# A nanobody against a putative pterin-4-alpha-carbinolamine dehydratase

The target is a putative pterin-4-alpha-carbinolamine dehydratase from Spirochaetaceae, possibly one domain of it. Its site combines loops near the N-terminus with helices bearing both acidic and hydrophobic side chains.

Target sequence: MDKLHMQQCKPCRGDEPALTQDEIELFLEQVPAWKLYQAQEGPRITRGFSFDDFSQALSFTDRVGQLAEQQGHHPRITTEWGKVEVSWWTHKISGLHTNDFIMASRTDKLYDEFSGAAS

Starting nanobody: DVQLQESGGGLVQAGGSLRLSCAASGSKLNWYGAGWWRQAPGKEREFVARILIGLITSLADSVKGRFTISIDSAENTLALQMNRLKPEDTAVYYCFAEFDRGYWGQGTQVTVSS

A model of the two together, with the target as the first chain:
Amino acid sequence: MDKLHMQQCKPCRGDEPALTQDEIELFLEQVPAWKLYQAQEGPRITRGFSFDDFSQALSFTDRVGQLAEQQGHHPRITTEWGKVEVSWWTHKISGLHTNDFIMASRTDKLYDEFSGAAS
Amino acid sequence: DVQLQESGGGLVQAGGSLRLSCAASGSKLNWYGAGWWRQAPGKEREFVARILIGLITSLADSVKGRFTISIDSAENTLALQMNRLKPEDTAVYYCFAEFDRGYWGQGTQVTVSS
């Protein structure tokens, strides 16, 4: 049972110590479909999601957006025909925070429910 | 506001052990993250150990296999068990805990003599 998706995001004030590389690697083991990506502003985690058409991709995008509003932590979402790419990071620390991995796990759960897979 | 109070520091001979405690004031706190940093004279504060959301425990390479970190939620305390202490472990040890936001303790001195 993946407990990460059951956690709630907390506001990040910017004064907390950033995750170490070892901590990032340990979190990634819990969200193995996500990949570390080095953006110009710092590290991000990203995953691509596949769909049958643009309508389903757009619907998933909306669901991810609703999740982001509920948790107060927001991603970059790129939507194409049959594909959505979602990236999480914490702007205030220009990098990764526990929230980003919570949201990655919640995004995975959402996709599982969206695709009709049994959980 | 939450306040953090470290205890358990002191003087110990090399090879010995100490157990640091960090007590958090307040009731029914959700430990989002908590850990220990240390600062030796003339050096920058460095990471020692951290627990994140009760799922991930992280230790600095220099203390792996010697230090163990734990949280007792019933007592609202963070603990650092330090075994096989070395003179280079000498420092002021600070606890940091994140509940609604981050808080730092005042520090406790650990001195390891040869």

All structures and outcomes here come from computer prediction, not measurement. Numbering runs sequentially along each chain rather than following an antibody scheme. Each mutant carries one change to the reference, the best nanobody so far.

## CDR2 and the target's helices

Binder Ile53 rests against target Phe27 and Thr98. Rank p.Ile53Val against the reference: which is predicted to bind more strongly?

Result: Neither; they look equivalent, and the reference stands. Valine keeps both contacts and adds target Gln7, suggesting that isoleucine's extra carbon is dispensable.

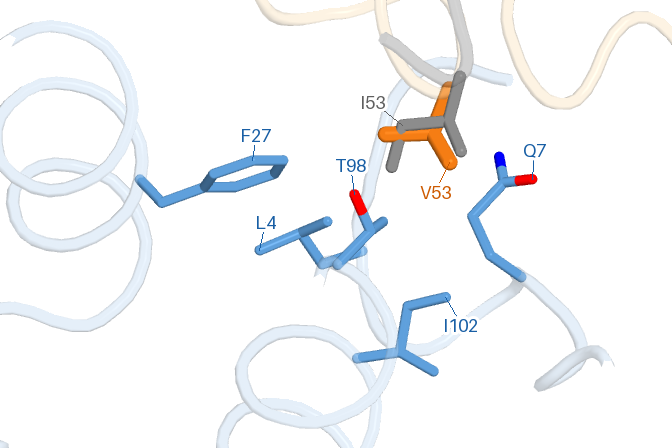
Close-up of p.Ile53Val near target Gln7, Phe27 and Thr98, with the old side chain gray, the new one orange and target residues blue. Throughout, dashed lines are the polar contacts of just the one model drawn; some don't hold up in repeat predictions, and the text doesn't count them.

Binder Arg50 forms a salt bridge with target Glu23 and hydrogen bonds to the backbone of Pro17 and Ala18. What's the verdict on p.Arg50Met?

Result: Very unfavourable, with much weaker predicted binding. The mutant has no reliable placement on the target. Methionine is long and flexible, but probably fails for want of arginine's charge and hydrogen-bond donors.

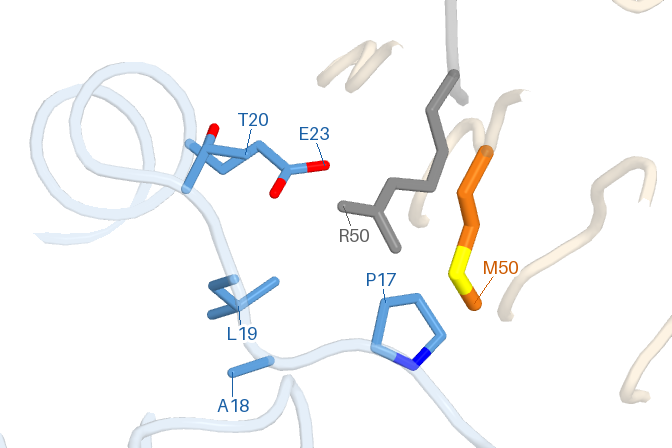
Close-up of p.Arg50Met with target Pro17, Ala18 and Glu23.

Binder Ile56 lies against target Leu26 and Phe27. Would p.Ile56Val outcompete the reference?

Result: No, it is predicted to lose. Its binding geometry is uncertain, so there are no contacts to explain why this small trim hurts.

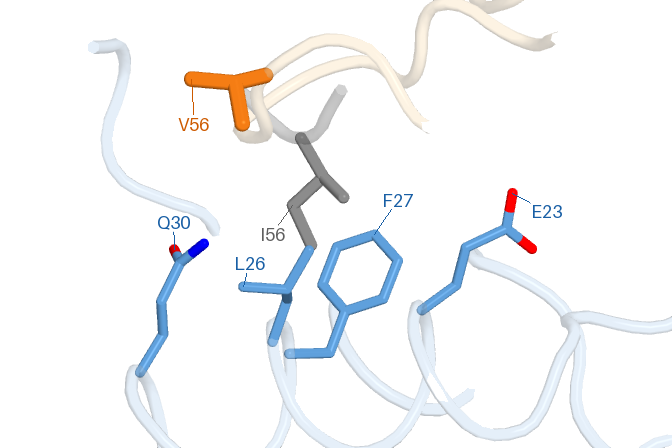
Close-up of p.Ile56Val with target Leu26 and Phe27.

Binder Arg50 still pairs with target Glu23 and the nearby backbone. Does an aromatic ring, p.Arg50Phe, give better affinity?

Result: No, far poorer predicted affinity, again without a dependable pose. Two different hydrophobic replacements fare badly, which suggests that this spot needs arginine's polar interactions.

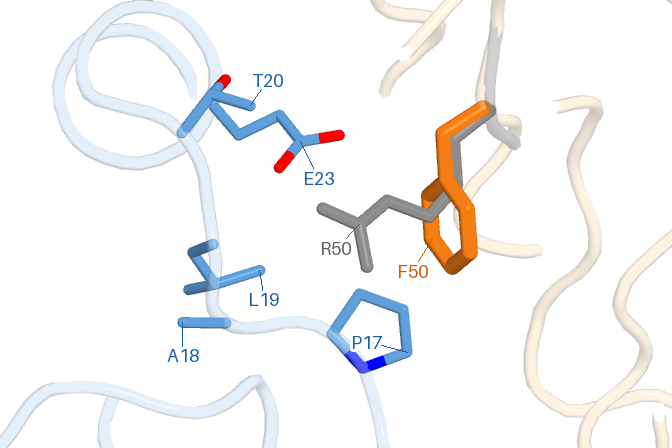
The p.Arg50Phe mutant laid onto the reference pose, with target Pro17, Ala18 and Glu23.

## The Glu16 loop and the Phe27 patch

In CDR3, binder Glu98 sits near target Glu16, another negative charge. What happens to binding with p.Glu98His?

Result: Predicted binding stays put, so Glu98 remains. Histidine removes the charge conflict, touches target Lys10, and hydrogen bonds to Glu16 and the Pro11 backbone. These attractive contacts bring no evident gain, perhaps because water competes for them.

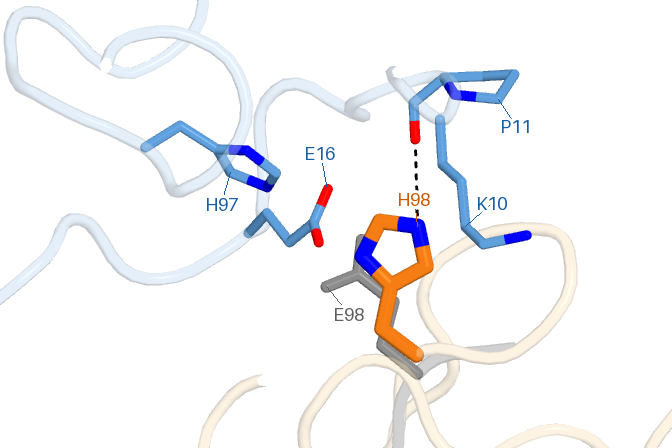
Close-up of p.Glu98His with target Lys10, Pro11 and Glu16.

In CDR2, binder Leu52 contacts target Leu19, Glu23 and Phe27. Which binds more strongly, p.Leu52Phe or the reference?

Result: The reference, according to the prediction. The ring reaches only the same residues, while the salt bridge from binder Lys64 to target Asp22 disappears. In this setting, the added bulk may shift the nanobody unhelpfully.

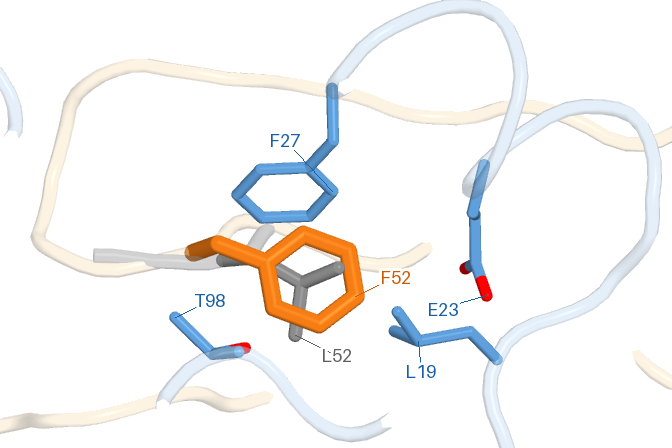
Close-up of p.Leu52Phe with target Leu19, Glu23 and Phe27.

Binder Ile56 covers target Leu26 and Phe27. What's the verdict on p.Ile56Phe?

Result: Neutral. Predicted binding is about unchanged, and the reference stays. The ring trades both contacts for target Gln30, so this position apparently need not cover the hydrophobic pair.

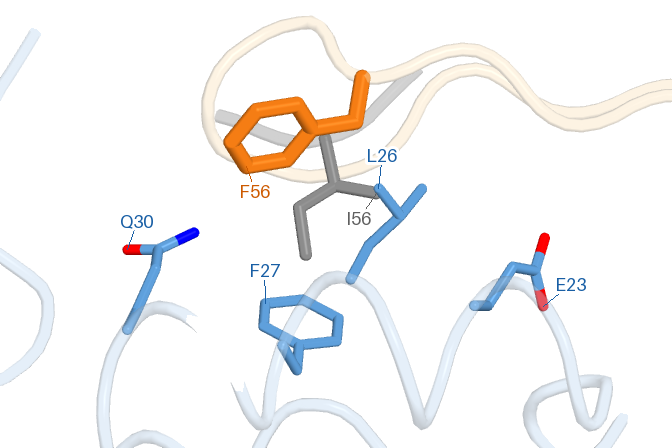
Close-up of p.Ile56Phe with target Leu26, Phe27 and Gln30.

Proline offers another replacement for binder Ile56 beside target Leu26 and Phe27. Would p.Ile56Pro outcompete the reference?

Result: Yes, it is predicted to, and it becomes the reference. Proline only grazes target Leu26, but the backbone of binder Gly54 now hydrogen bonds to target Gln30, and binder Leu55 meets target Glu23. Binder Tyr32 loses some packing. Side-chain size cannot order the outcomes at position 56; proline may instead help by restricting the shape of CDR2.

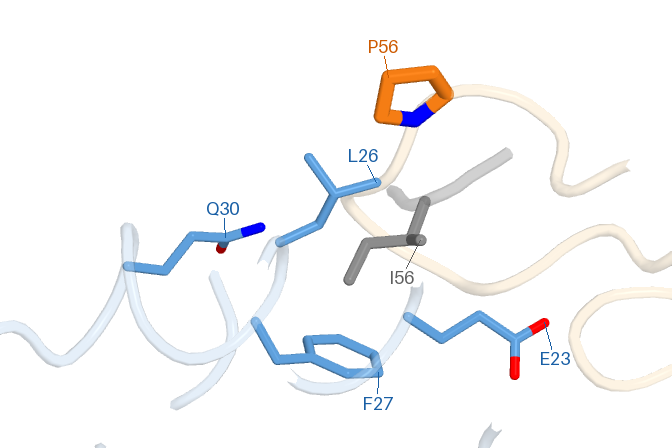
Close-up of p.Ile56Pro with target Leu26, Phe27 and Gln30.

## CDR3, CDR1 and the target's N-terminal loops

Binder Phe96 lies against target Glu16 and Pro17. Does p.Phe96Ile give better affinity than the Pro56 reference?

Result: No, computed affinity is far poorer, and the mutant cannot be placed with confidence. Aromatic rings stack well on proline, and branched isoleucine probably cannot supply that flat face.

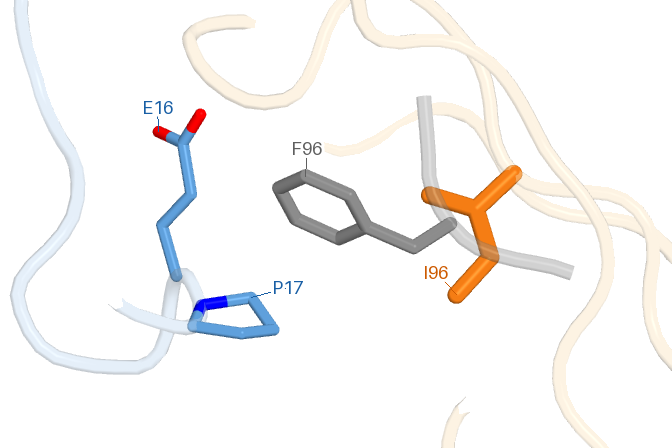
Close-up of p.Phe96Ile with target Glu16 and Pro17.

Binder Asp100 makes only glancing contact with target Pro11. What happens to binding with p.Asp100Met?

Result: It is predicted to fall sharply. Methionine merely brushes target Lys10 and Pro11, so contacts do not explain the drop. Aspartate might support the shape of CDR3.

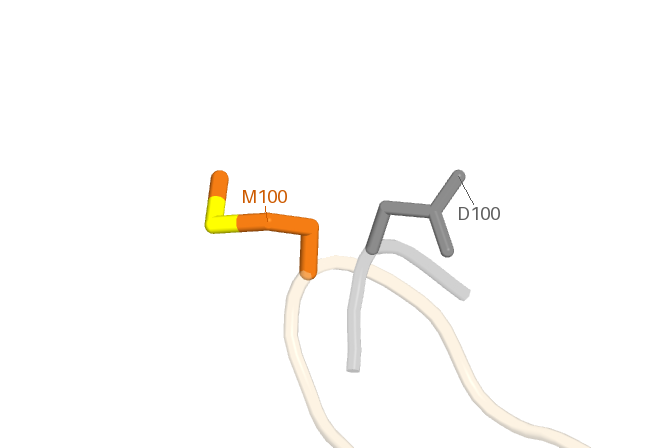
Close-up of p.Asp100Met, with no target residue near enough to draw.

In CDR1, binder Tyr32 makes a backbone hydrogen bond to target Lys10. How does p.Tyr32Leu rank against the reference?

Result: The reference is predicted to bind more strongly. Leucine scarcely reaches Lys10. Binder Arg50 also loses its bond to target Pro17, and binder Lys64 its bridge to target Asp22, hinting that tyrosine helps seat the whole nanobody.

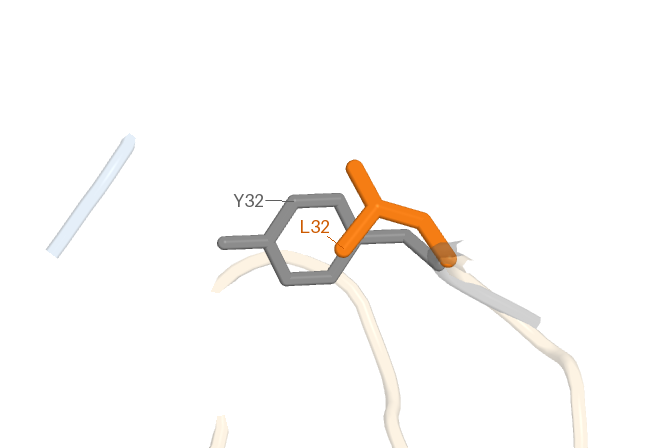
Close-up of p.Tyr32Leu, with no target residue near enough to draw.

## CDR2 around Glu23 and Phe27

Binder Ser58 touches target Glu23 and hydrogen bonds to it. What's the verdict on p.Ser58Glu?

Result: Strongly unfavourable, with much weaker predicted binding and no trustworthy pose. A longer, negative side chain probably crowds this spot and is repelled by target Asp22 and Glu23.

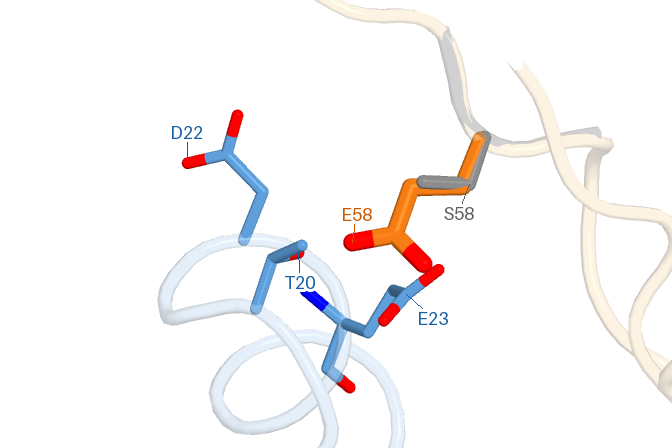
The p.Ser58Glu mutant laid onto the reference pose, with target Thr20, Asp22 and Glu23.

Binder Leu52 still contacts target Leu19, Glu23 and Phe27, now with Pro56 in its loop. Would p.Leu52Phe outcompete this reference?

Result: Yes, by a wide predicted margin, and it becomes the reference. The ring keeps those partners and adds target Met1 and Thr98. Binder Tyr32 gains a hydrogen bond to target Gln7 and packs against Gln7 and Lys10, although the bonds from binder Arg50 to target Pro17 and binder Gly54 to target Gln30 go. The same change hurt alongside Ile56, so proline presumably lets the ring settle more productively.

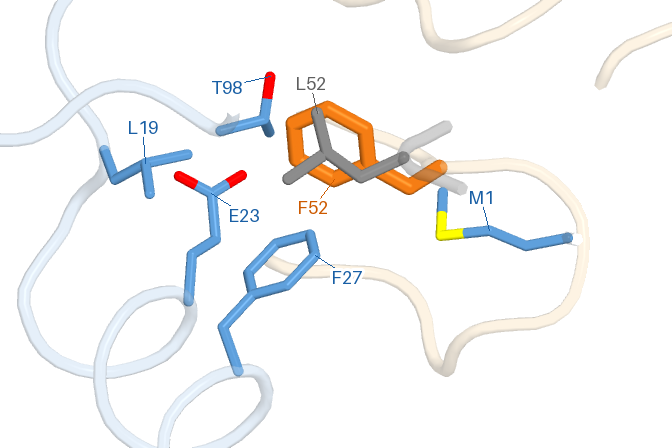
Close-up of p.Leu52Phe with target Met1, Leu19, Glu23, Phe27 and Thr98.

In the Phe52 reference, binder Pro56 leans on target Leu26. Does p.Pro56Arg give better affinity?

Result: No, far poorer predicted affinity, with no convincing pose. Arginine frees the backbone and puts a charge by a hydrophobic residue; either could undermine the fit.

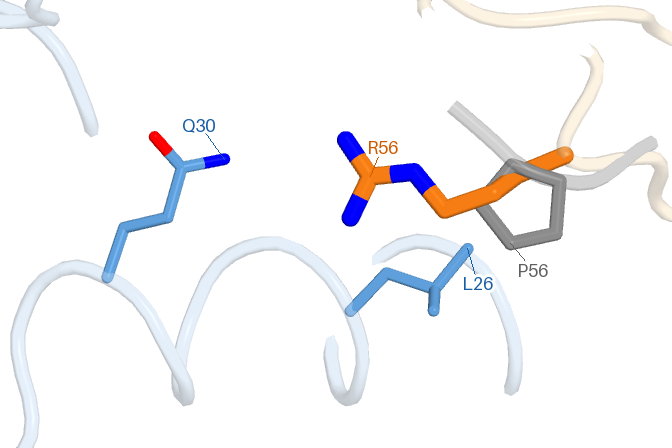
Close-up of p.Pro56Arg with target Leu26 and Gln30.

Binder Phe52 spans target Met1, Leu19, Glu23, Phe27 and Thr98. What happens to binding with p.Phe52Met?

Result: Predicted binding drops steeply. Methionine retains only Leu19, and binder Tyr32 loses target Met1 and Gln7. A flexible chain apparently cannot fill this hollow as the broad, rigid ring does.

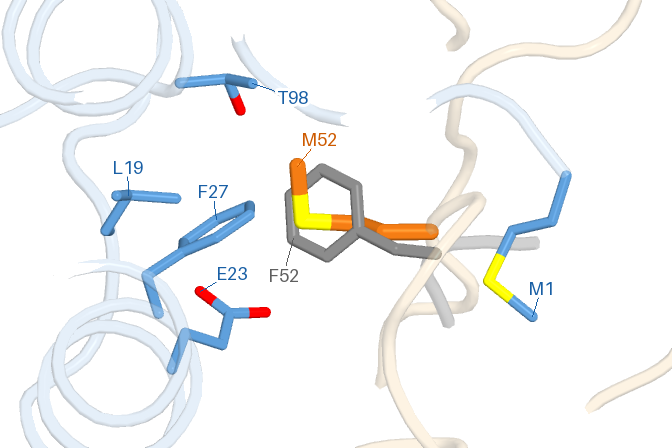
Close-up of p.Phe52Met with target Met1, Leu19, Glu23, Phe27 and Thr98.

Binder Ile53 now only skims target Met1. Which binds more strongly, p.Ile53Thr or the reference?

Result: The prediction favours the reference. Threonine skims Met1 too, so direct contact explains little. Elsewhere, binder Tyr32 loses target Lys10, and like charges approach: binder Asp61 nears target Asp22, and binder Arg101 nears target Arg13. Since similarly shaped valine was tolerated in the starting design, polarity may be the problem.

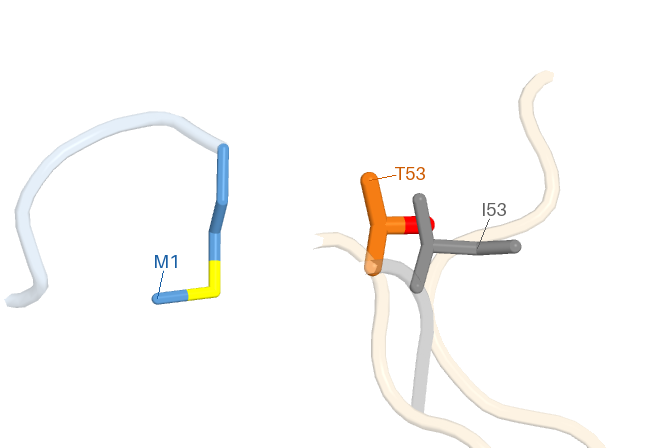
Close-up of p.Ile53Thr with target Met1.

## What the target wants

The best design carries p.Ile56Pro and p.Leu52Phe. Its interface is confidently modelled, and it is predicted to bind far better than the start.

Final nanobody: DVQLQESGGGLVQAGGSLRLSCAASGSKLNWYGAGWWRQAPGKEREFVARIFIGLPTSLADSVKGRFTISIDSAENTLALQMNRLKPEDTAVYYCFAEFDRGYWGQGTQVTVSS

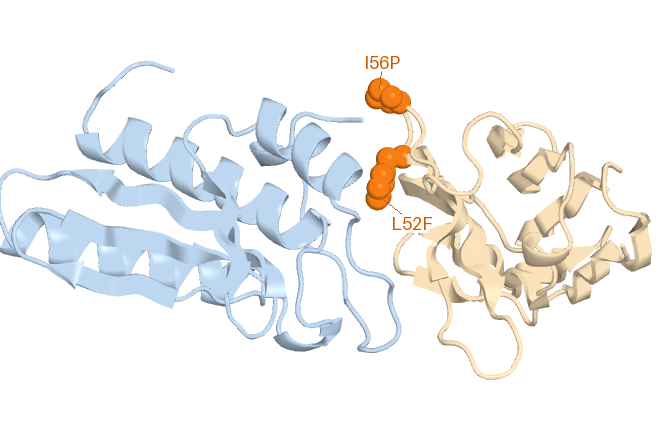
The final complex, with the target pale blue, the binder pale orange and the changed side chains as orange spheres.

The predictions favour a CDR2 that sets an aromatic ring at position 52 among target Met1, Leu19, Phe27 and Thr98, provided proline occupies position 56. Beside it, they favour Arg50 to pair with target Glu23, small, uncharged Ser58, and a nonpolar residue at 53.

On the target's loops, they favour binder Phe96 against target Pro17, and binder Tyr32 near target Gln7 and Lys10. Binder Asp100 is worth keeping despite its slight contact, while position 98 accepts glutamate or histidine. Framework residues Trp37, Phe47, Lys64 and Trp104 complete the modelled interface but are untested.

The changes to avoid are hydrophobic replacements for Arg50, an acid at 58, arginine at 56, and aliphatic substitutes for the rings at 32, 52 and 96. A rejected change can still deserve another try once its loop has changed.